Researcher: How can a nanobody hold a patch of strands and loops that mixes hydrophobic side chains with polar and charged ones? The target is a T9SS C-terminal target domain-containing protein from Mariniphaga sediminis.

Target sequence: MVFFSSASQKIQMRANDQDGTMAVSLFSPGGQLVRQNTLRSTGRNGLVDIFCTRGLSPGLYLVAIEMEKEIQCSKIVIFK

Starting nanobody: DVQLVESGGGLVQPGGSLRLSCAASGDIRSLNAMGWYRQAPGKQRELVATINNGGSTNYADSVKGRFTISRDNAKNTVYLQMNSLRPEDTAVYYCNAMRLQDMSRLKRYWGQGTLVTVSS

Predicted structure:
Amino acid sequence: MVFFSSASQKIQMRANDQDGTMAVSLFSPGGQLVRQNTLRSTGRNGLVDIFCTRGLSPGLYLVAIEMEKEIQCSKIVIFK
Amino acid sequence: DVQLVESGGGLVQPGGSLRLSCAASGDIRSLNAMGWYRQAPGKQRELVATINNGGSTNYADSVKGRFTISRDNAKNTVYLQMNSLRPEDTAVYYCNAMRLQDMSRLKRYWGQGTLVTVSS
Repeated sequence: MVFFSSASQKIQMRANDQDGTMAVSLFSPGGQLVRQNTLRSTGRNGLVDIFCTRGLSPGLYLVAIEMEKEIQCSKIVIFK
Repeated sequence: DVQLVESGGGLVQPGGSLRLSCAASGDIRSLNAMGWYRQAPGKQRELVATINNGGSTNYADSVKGRFTISRDNAKNTVYLQMNSLRPEDTAVYYCNAMRLQDMSRLKRYWGQGTLVTVSS
């Protein structure tokens, strides 16, 4: 599950049952790639920060999370 | 639909430099970003650098300050300038392009890869 935290200005995900390397991408409302990261599971549970949203305009963004051959996309709203 | 052809790989000594090129052809006007990934033997593929439509760049921490991604829009070619190369940079480097369809699906295109070996 992916969501926006306005308090911390972060996009976060809740740890799930999948371990390994994830490629994460953030697309602006206009479709531009504005952030990208590679994350590794550390075995710790709870929330994982995947992007800092400082400097981004408010709006509807797309988060793409890629693991092996699977791509999951989530729409999120960023606000200040 | 989109074809990506890499070049510029080879053998180089530690501390040396190489410049990779990726020529794109086909339906390239709607691509959201292009970039480079690499895969070392026995490891998973990892992000190296990306450049978006607006020219903004993003780098993996392991290459910041040493690698520079750039684009020549007239030639539809993306470059990766690799300086201060280290043995741990040894990998097959893959060009990648991304297309976002309807703000709901991400499609990726990959080149065949070019080998970079950093060794004495």

Modeller: It must cover the hydrophobic groups without stranding the polar ones. All structures and outcomes here are computed, with none tested experimentally. Numbering is sequential along each chain, not an antibody scheme.

Researcher: The binder's Asn32, in CDR1, hydrogen-bonds to the backbone of target Gly31, while Ser104, in CDR3, grazes target Leu62 and Cys73. Does Asn32 to Gly with Ser104 to Asn raise binding?

Modeller: It does in the prediction, giving a new lead. Gly32 forms a backbone-to-backbone hydrogen bond with target Leu33, and binder Leu31 and Asn53 bond to target Gln32. Asn104 still only grazes. Glycine may let the backbones approach, though neither substitution is isolated.

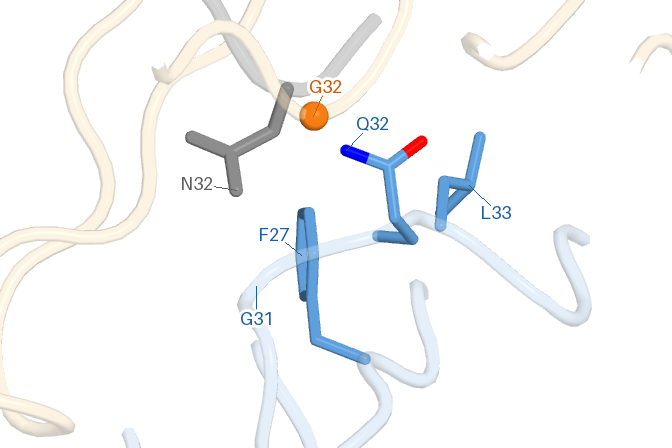
Asn32 to Gly near target Gly31, Gln32 and Leu33, with the old side chain gray, the new orange and target residues blue. The close-ups each come from a single predicted structure, whose polar contacts are dashed; only those that persist from model to model count as bonds in the text.

Researcher: Leu100, in CDR3, packs against target Phe27, Gly31 and Leu62. Should Leu100 to Thr, with the peripheral Asn104 returned to Ser, be avoided?

Modeller: No, the pair boosts predicted binding and is carried forward. Thr100 keeps Phe27 and Leu62 but releases Gly31, and Ser104 remains marginal. The smaller threonine may fit better, but either substitution could be responsible.

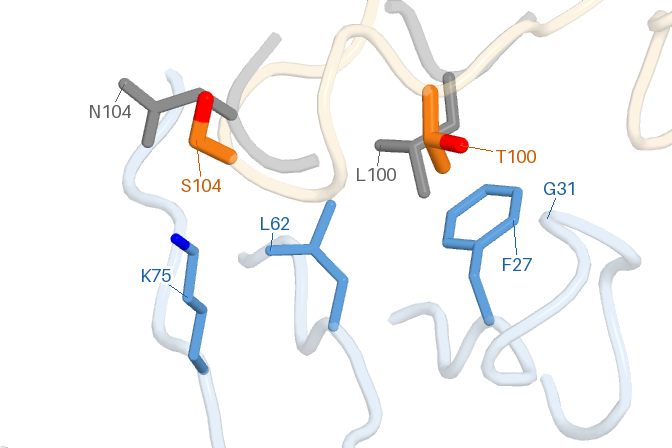
Leu100 to Thr and Asn104 to Ser, with target Phe27, Gly31, Leu62 and Lys75.

Researcher: Asn58, in CDR2, rests against target Gln36. Following Asn58 to Leu, how does the binder compare with the current lead?

Modeller: It is predicted to bind worse. Leucine reaches target Leu33 and Arg35, but hydrogen bonds from binder Leu31 and Thr50 disappear, perhaps outweighing that packing.

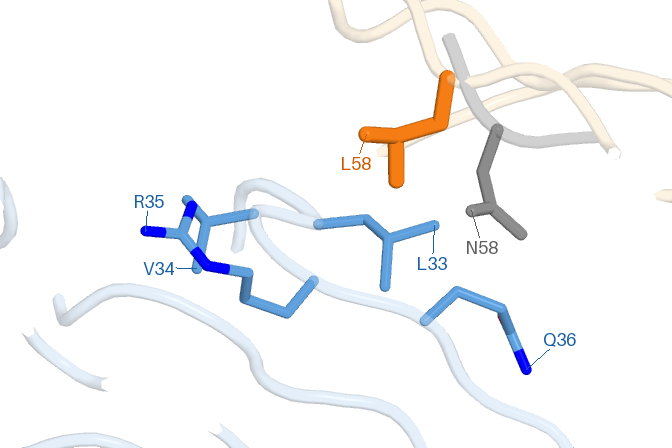
Asn58 to Leu, with target Leu33, Arg35 and Gln36.

Researcher: Gly32 pairs with the backbone of target Leu33. Could Gly32 to Lys cost the binder some grip?

Modeller: Yes, the predicted grip loosens greatly, and no reliable pose emerges. A long side chain probably cannot fit where the backbones meet.

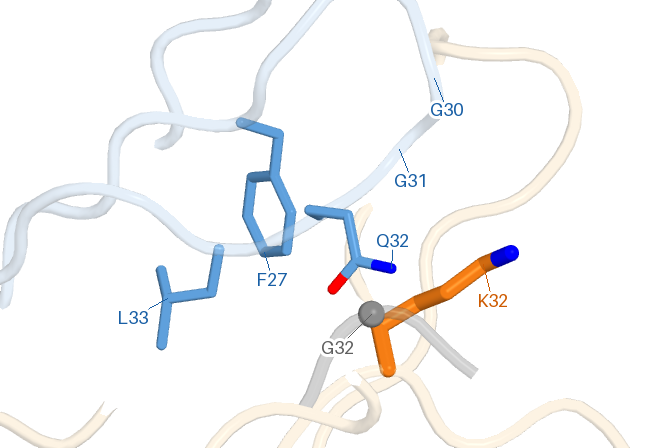
Gly32 to Lys, with target Phe27 and the Gly30 to Leu33 stretch.

Researcher: The binder's Ala33 packs against target Leu33, and Asp102, in CDR3, brushes target Lys75. True or false: Ala33 to Ile with Asp102 to Glu weakens binding.

Modeller: True, it is predicted to be far weaker, with no convincing placement. Branched isoleucine may crowd the interface, but glutamate could contribute.

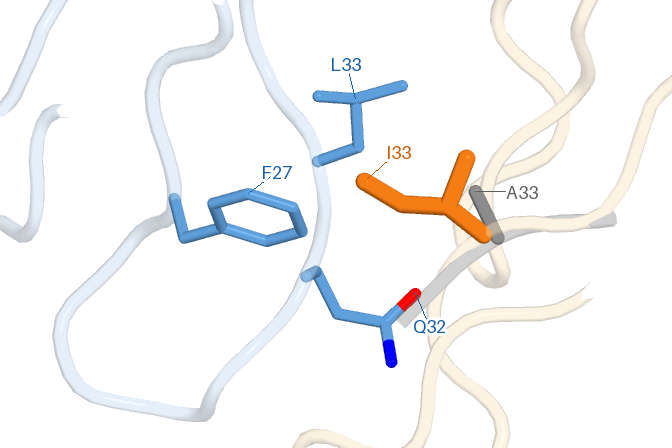
Ala33 to Ile, laid onto the earlier design's pose, with target Phe27, Gln32 and Leu33.

Researcher: Binder Leu31 makes a backbone hydrogen bond to target Gln32, beside Gly32's bond to target Leu33. Is binding preserved with Leu31 to Phe and Gly32 to Tyr?

Modeller: No, predicted binding is greatly reduced, and the pose is unresolved. Given the lysine result, I suspect bulk at 32, though the substitutions come together.

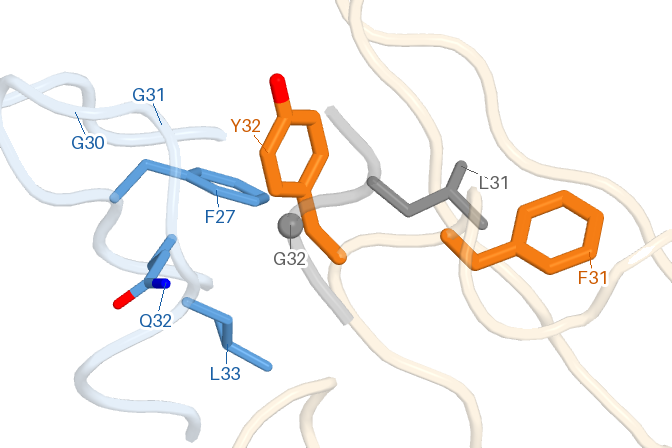
Leu31 to Phe and Gly32 to Tyr, with target Phe27, Gly31, Gln32 and Leu33.

Researcher: Ser104 lightly touches target Leu62, Cys73 and Lys75. Does Ser104 to Trp raise binding?

Modeller: It doesn't; it lowers predicted binding. Tryptophan packs against Lys75 alone, so the large ring may fit this edge poorly.

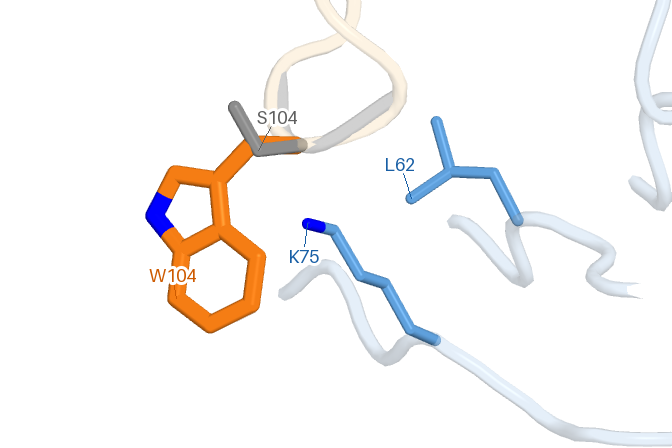
Ser104 to Trp, with target Leu62 and Lys75.

Researcher: Gln101, in CDR3, has no lasting target contact. Should Gln101 to Pro be avoided?

Modeller: No, it boosts predicted binding and joins the current lead. Proline makes no lasting contact either, so contacts don't explain the gain. Its ring may stiffen the loop in a useful shape.

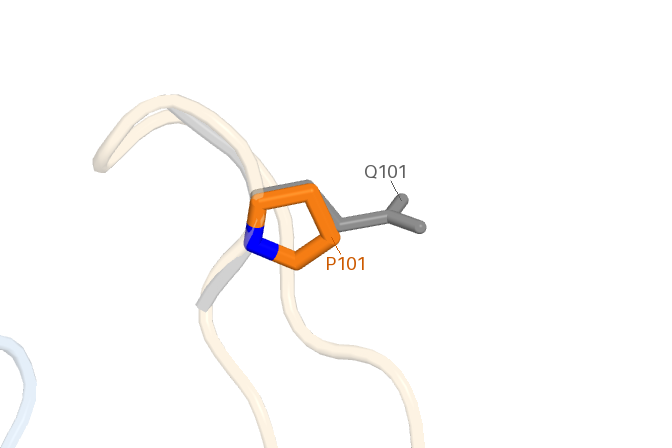
Gln101 to Pro, with no target residue close enough to draw.

Researcher: Met98, in CDR3, packs against target Phe27. Following Met98 to Phe, how does the binder compare?

Modeller: It is predicted to bind far worse. Phe98 still meets Phe27, but binder Leu106 loses target Ala64 and Glu66. In these surroundings, the rigid ring may displace the loop.

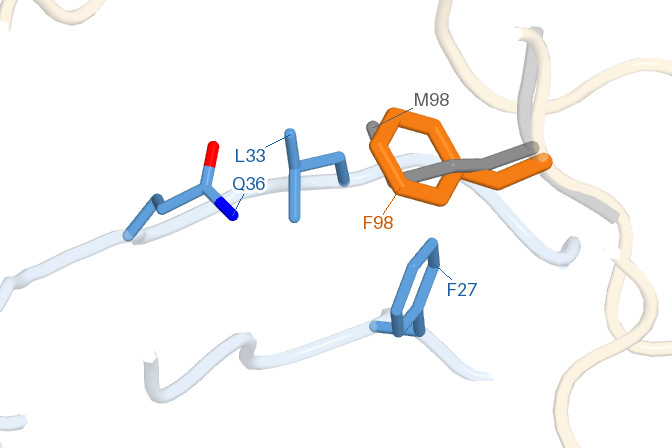
Met98 to Phe, with target Phe27, Leu33 and Gln36.

Researcher: Could Met98 to Phe cost grip when paired with Ala33 to Gly, which trims the methyl touching target Leu33?

Modeller: No, the predicted grip stays about as before, and the lead is unchanged. Phe98 meets Phe27 and Leu106 keeps its contacts, although Gly33 loses touch and CDR1's backbone bonds go. Glycine offsets the phenylalanine penalty, perhaps by making room.

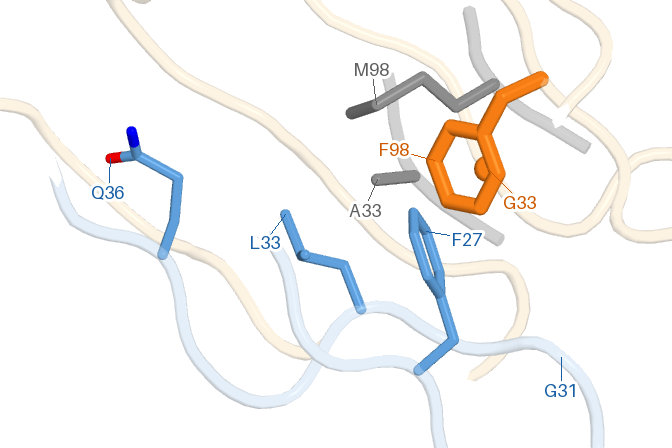
Met98 to Phe and Ala33 to Gly, with target Phe27, Gly31, Leu33 and Gln36.

Researcher: Asn52, in CDR2, hydrogen-bonds to the backbone of target Leu33, and Ser104 skims the edge. True or false: Asn52 to Arg with Ser104 to Lys weakens binding.

Modeller: True, predicted binding falls steeply. Arg52 bonds to the backbone of target Val34 but lies near target Arg35, Lys104 grazes target Lys75, and CDR1's backbone bonds vanish. Like-charge repulsion at either position could contribute.

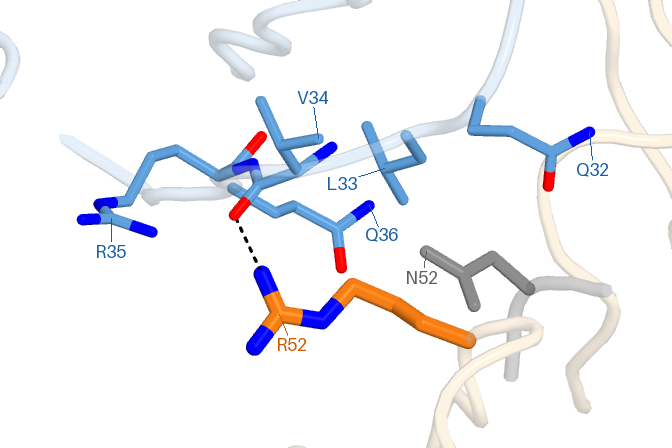
Asn52 to Arg, with target Leu33, Val34 and Arg35.

Researcher: In the current lead, with Pro101, Asn58 hydrogen-bonds to target Gln36. Is binding preserved with Asn58 to Leu here?

Modeller: Yes, predicted binding is essentially preserved, so the lead stands. Leucine again packs against target Leu33 and Arg35, this time sparing the other hydrogen bonds. Its effect seems to depend on the surrounding design.

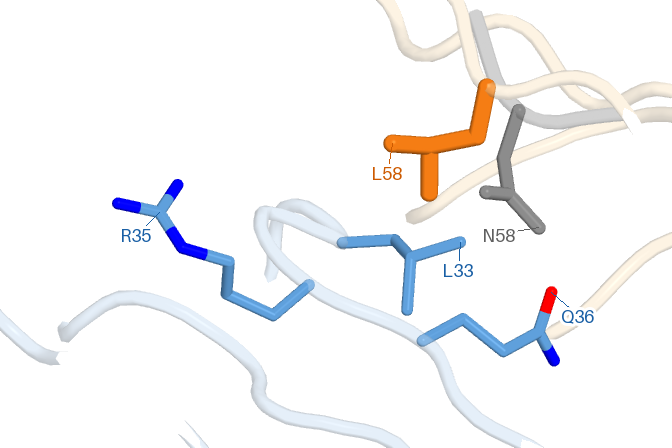
Asn58 to Leu in the Pro101 design, with target Leu33, Arg35 and Gln36.

Researcher: Asn53, in CDR2, packs against target Gln32 and makes a backbone bond to it, while Gly32 pairs with target Leu33. Does Gly32 to Asn with Asn53 to Ser raise binding?

Modeller: It doesn't; it sharply lowers predicted binding. Asn32 bonds to target Gly31 as it did originally, the Leu33 pairing goes, and Ser53 loses contact. A side chain at 32 may hold the backbones apart.

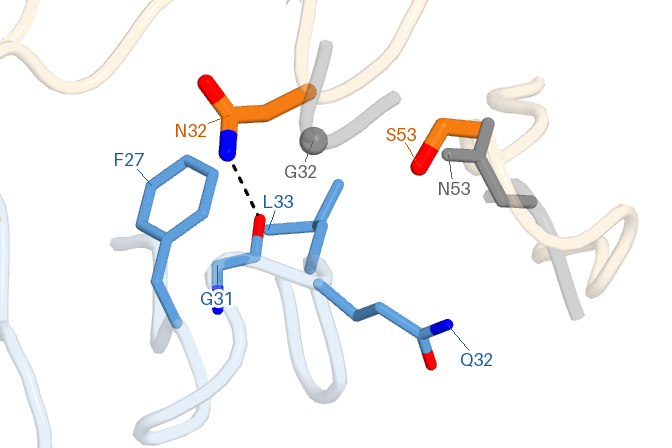
Gly32 to Asn and Asn53 to Ser, with target Phe27, Gly31, Gln32 and Leu33.

Researcher: Asn53 sits against target Gln32, and Asp102 brushes target Lys75. Should Asn53 to Asp with Asp102 to Glu be avoided?

Modeller: Yes, predicted binding drops heavily, leaving no dependable pose. Burying a charge at 53 could be costly, but Glu102 appears in both this and the Ile33 variant, so the cause is uncertain.

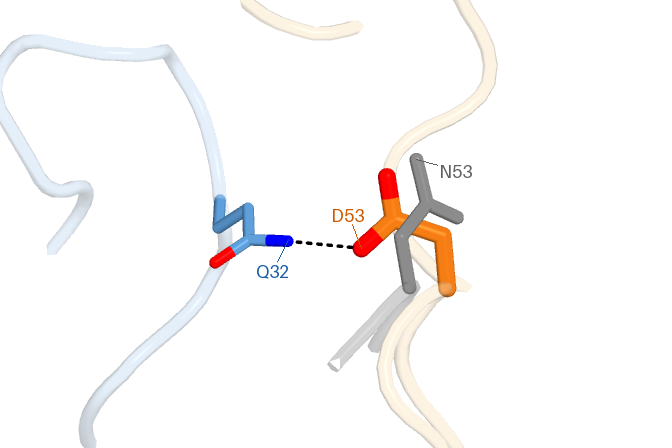
Asn53 to Asp, with target Gln32.

Researcher: Asn52 bonds to the backbone of target Leu33, and Asn58 to target Gln36. Following Asn52 to Leu and Asn58 to His, how does the binder compare?

Modeller: It is predicted to bind far worse and cannot be placed confidently. Leucine's side chain cannot replace Asn52's hydrogen bond, a plausible cause, though histidine may contribute.

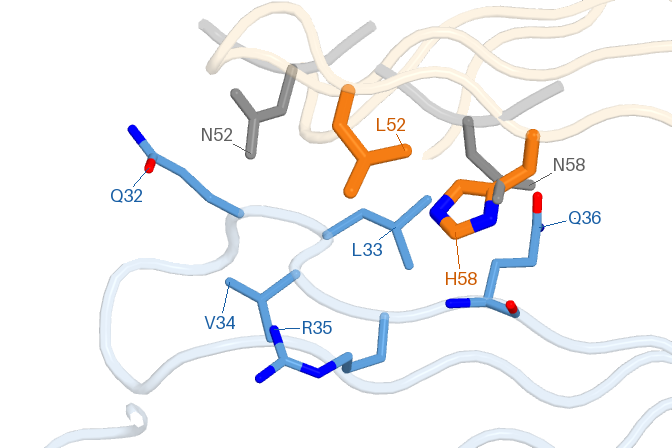
Asn52 to Leu and Asn58 to His, with target Gln32 through Gln36.

Researcher: Could Asp102 to Asn, removing the charge that brushes target Lys75, cost some grip?

Modeller: No, the predicted grip stays much the same, and Asp102 is kept. Asparagine brushes Lys75 too, suggesting the charge adds little.

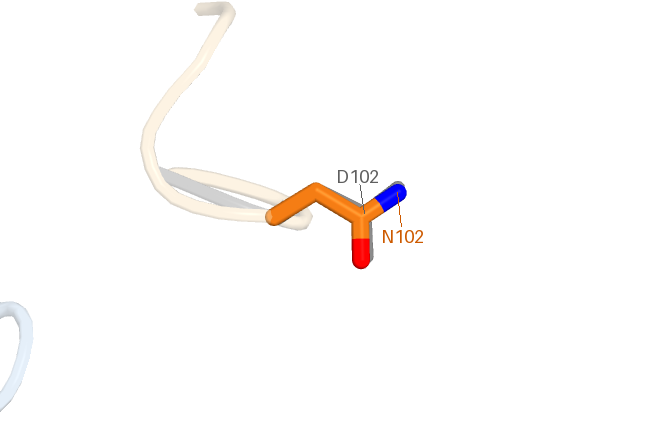
Asp102 to Asn, with no target residue near enough to show.

Researcher: True or false: Asn53 to Ser alone, at the contact with target Gln32, weakens binding.

Modeller: False; predicted binding barely shifts, and Asn53 stays. Serine keeps the backbone bond and adds another hydrogen bond to Gln32. That points to Asn32 as the main problem in their earlier pairing.

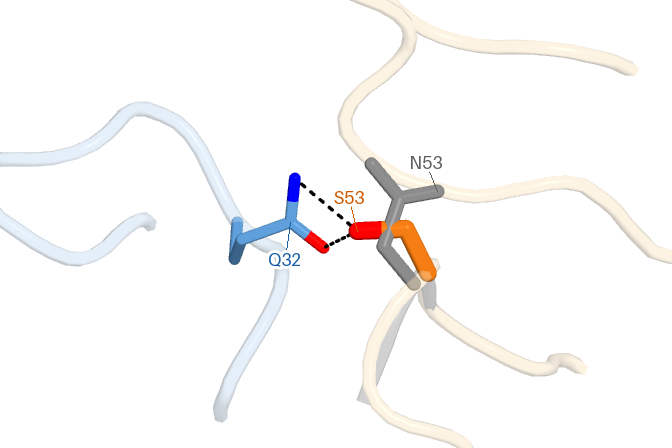
Asn53 to Ser, with target Gln32.

Researcher: Binder Leu31 has its backbone bond to target Gln32, and Asn58 its bond to target Gln36. Is binding preserved with Leu31 to Phe and Asn58 to Leu?

Modeller: Preserved and improved, in the prediction, so both are kept. Leu58 packs against target Leu33, while Phe31 only grazes Gln32. Leu58 alone is neutral on this lead, so Phe31 seems to matter, alone or jointly, though its contacts don't show why.

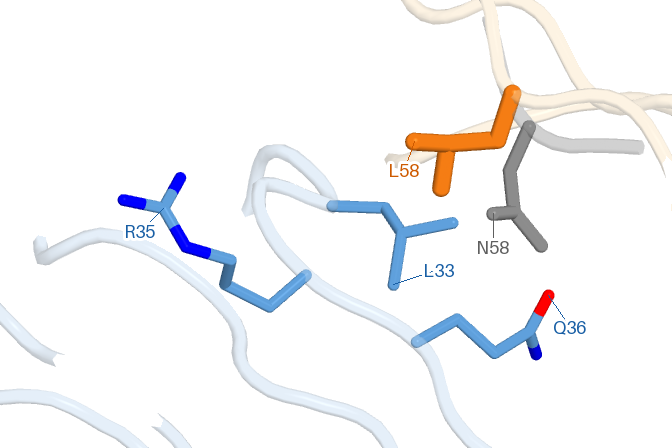
Asn58 to Leu, with target Leu33, Arg35 and Gln36.

Researcher: Which design is best overall?

Modeller: That last variant, carrying Phe31, Gly32, Leu58, Thr100 and Pro101. It is predicted to bind far better than the start, with moderate confidence in the interface.

Final sequence: DVQLVESGGGLVQPGGSLRLSCAASGDIRSFGAMGWYRQAPGKQRELVATINNGGSTLYADSVKGRFTISRDNAKNTVYLQMNSLRPEDTAVYYCNAMRTPDMSRLKRYWGQGTLVTVSS

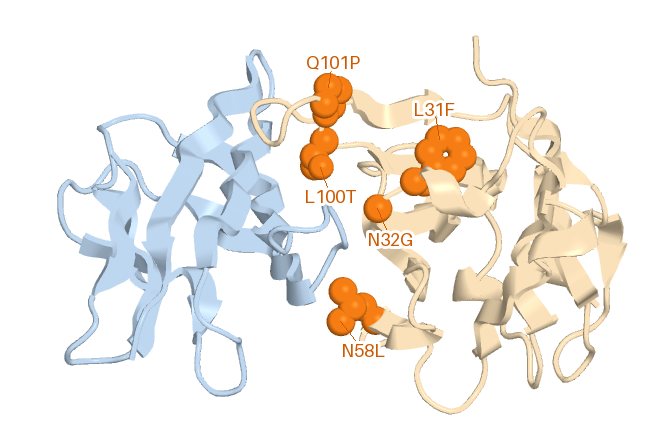
The final complex, with the target pale blue, the binder pale orange and side chains that differ from the start as orange spheres.

Researcher: What does this target want from a binder?

Modeller: The predictions favor a close approach to the target's Gln32 and Leu33: glycine at binder position 32 for backbone pairing, asparagine at 52, and a small neutral polar residue at 53. Binder Ala33, Thr50 and Leu58 pack around target Leu33, and framework Tyr37 hydrogen-bonds to target Gln36.

In CDR3, Met98, Thr100, Met103 and Leu106 cover the hydrophobic patch around target Phe27 and Leu62, while Arg108 forms a salt bridge with target Glu66. Proline is favored at 101, as is Phe31 together with Leu58.

The predictions argue against larger residues at 32, tryptophan at 104, and Phe98 while Ala33 remains. Less certainly, since these appear only in pairs, they disfavor Ile33, Arg52, Leu52, Asp53, His58, Glu102 and Lys104.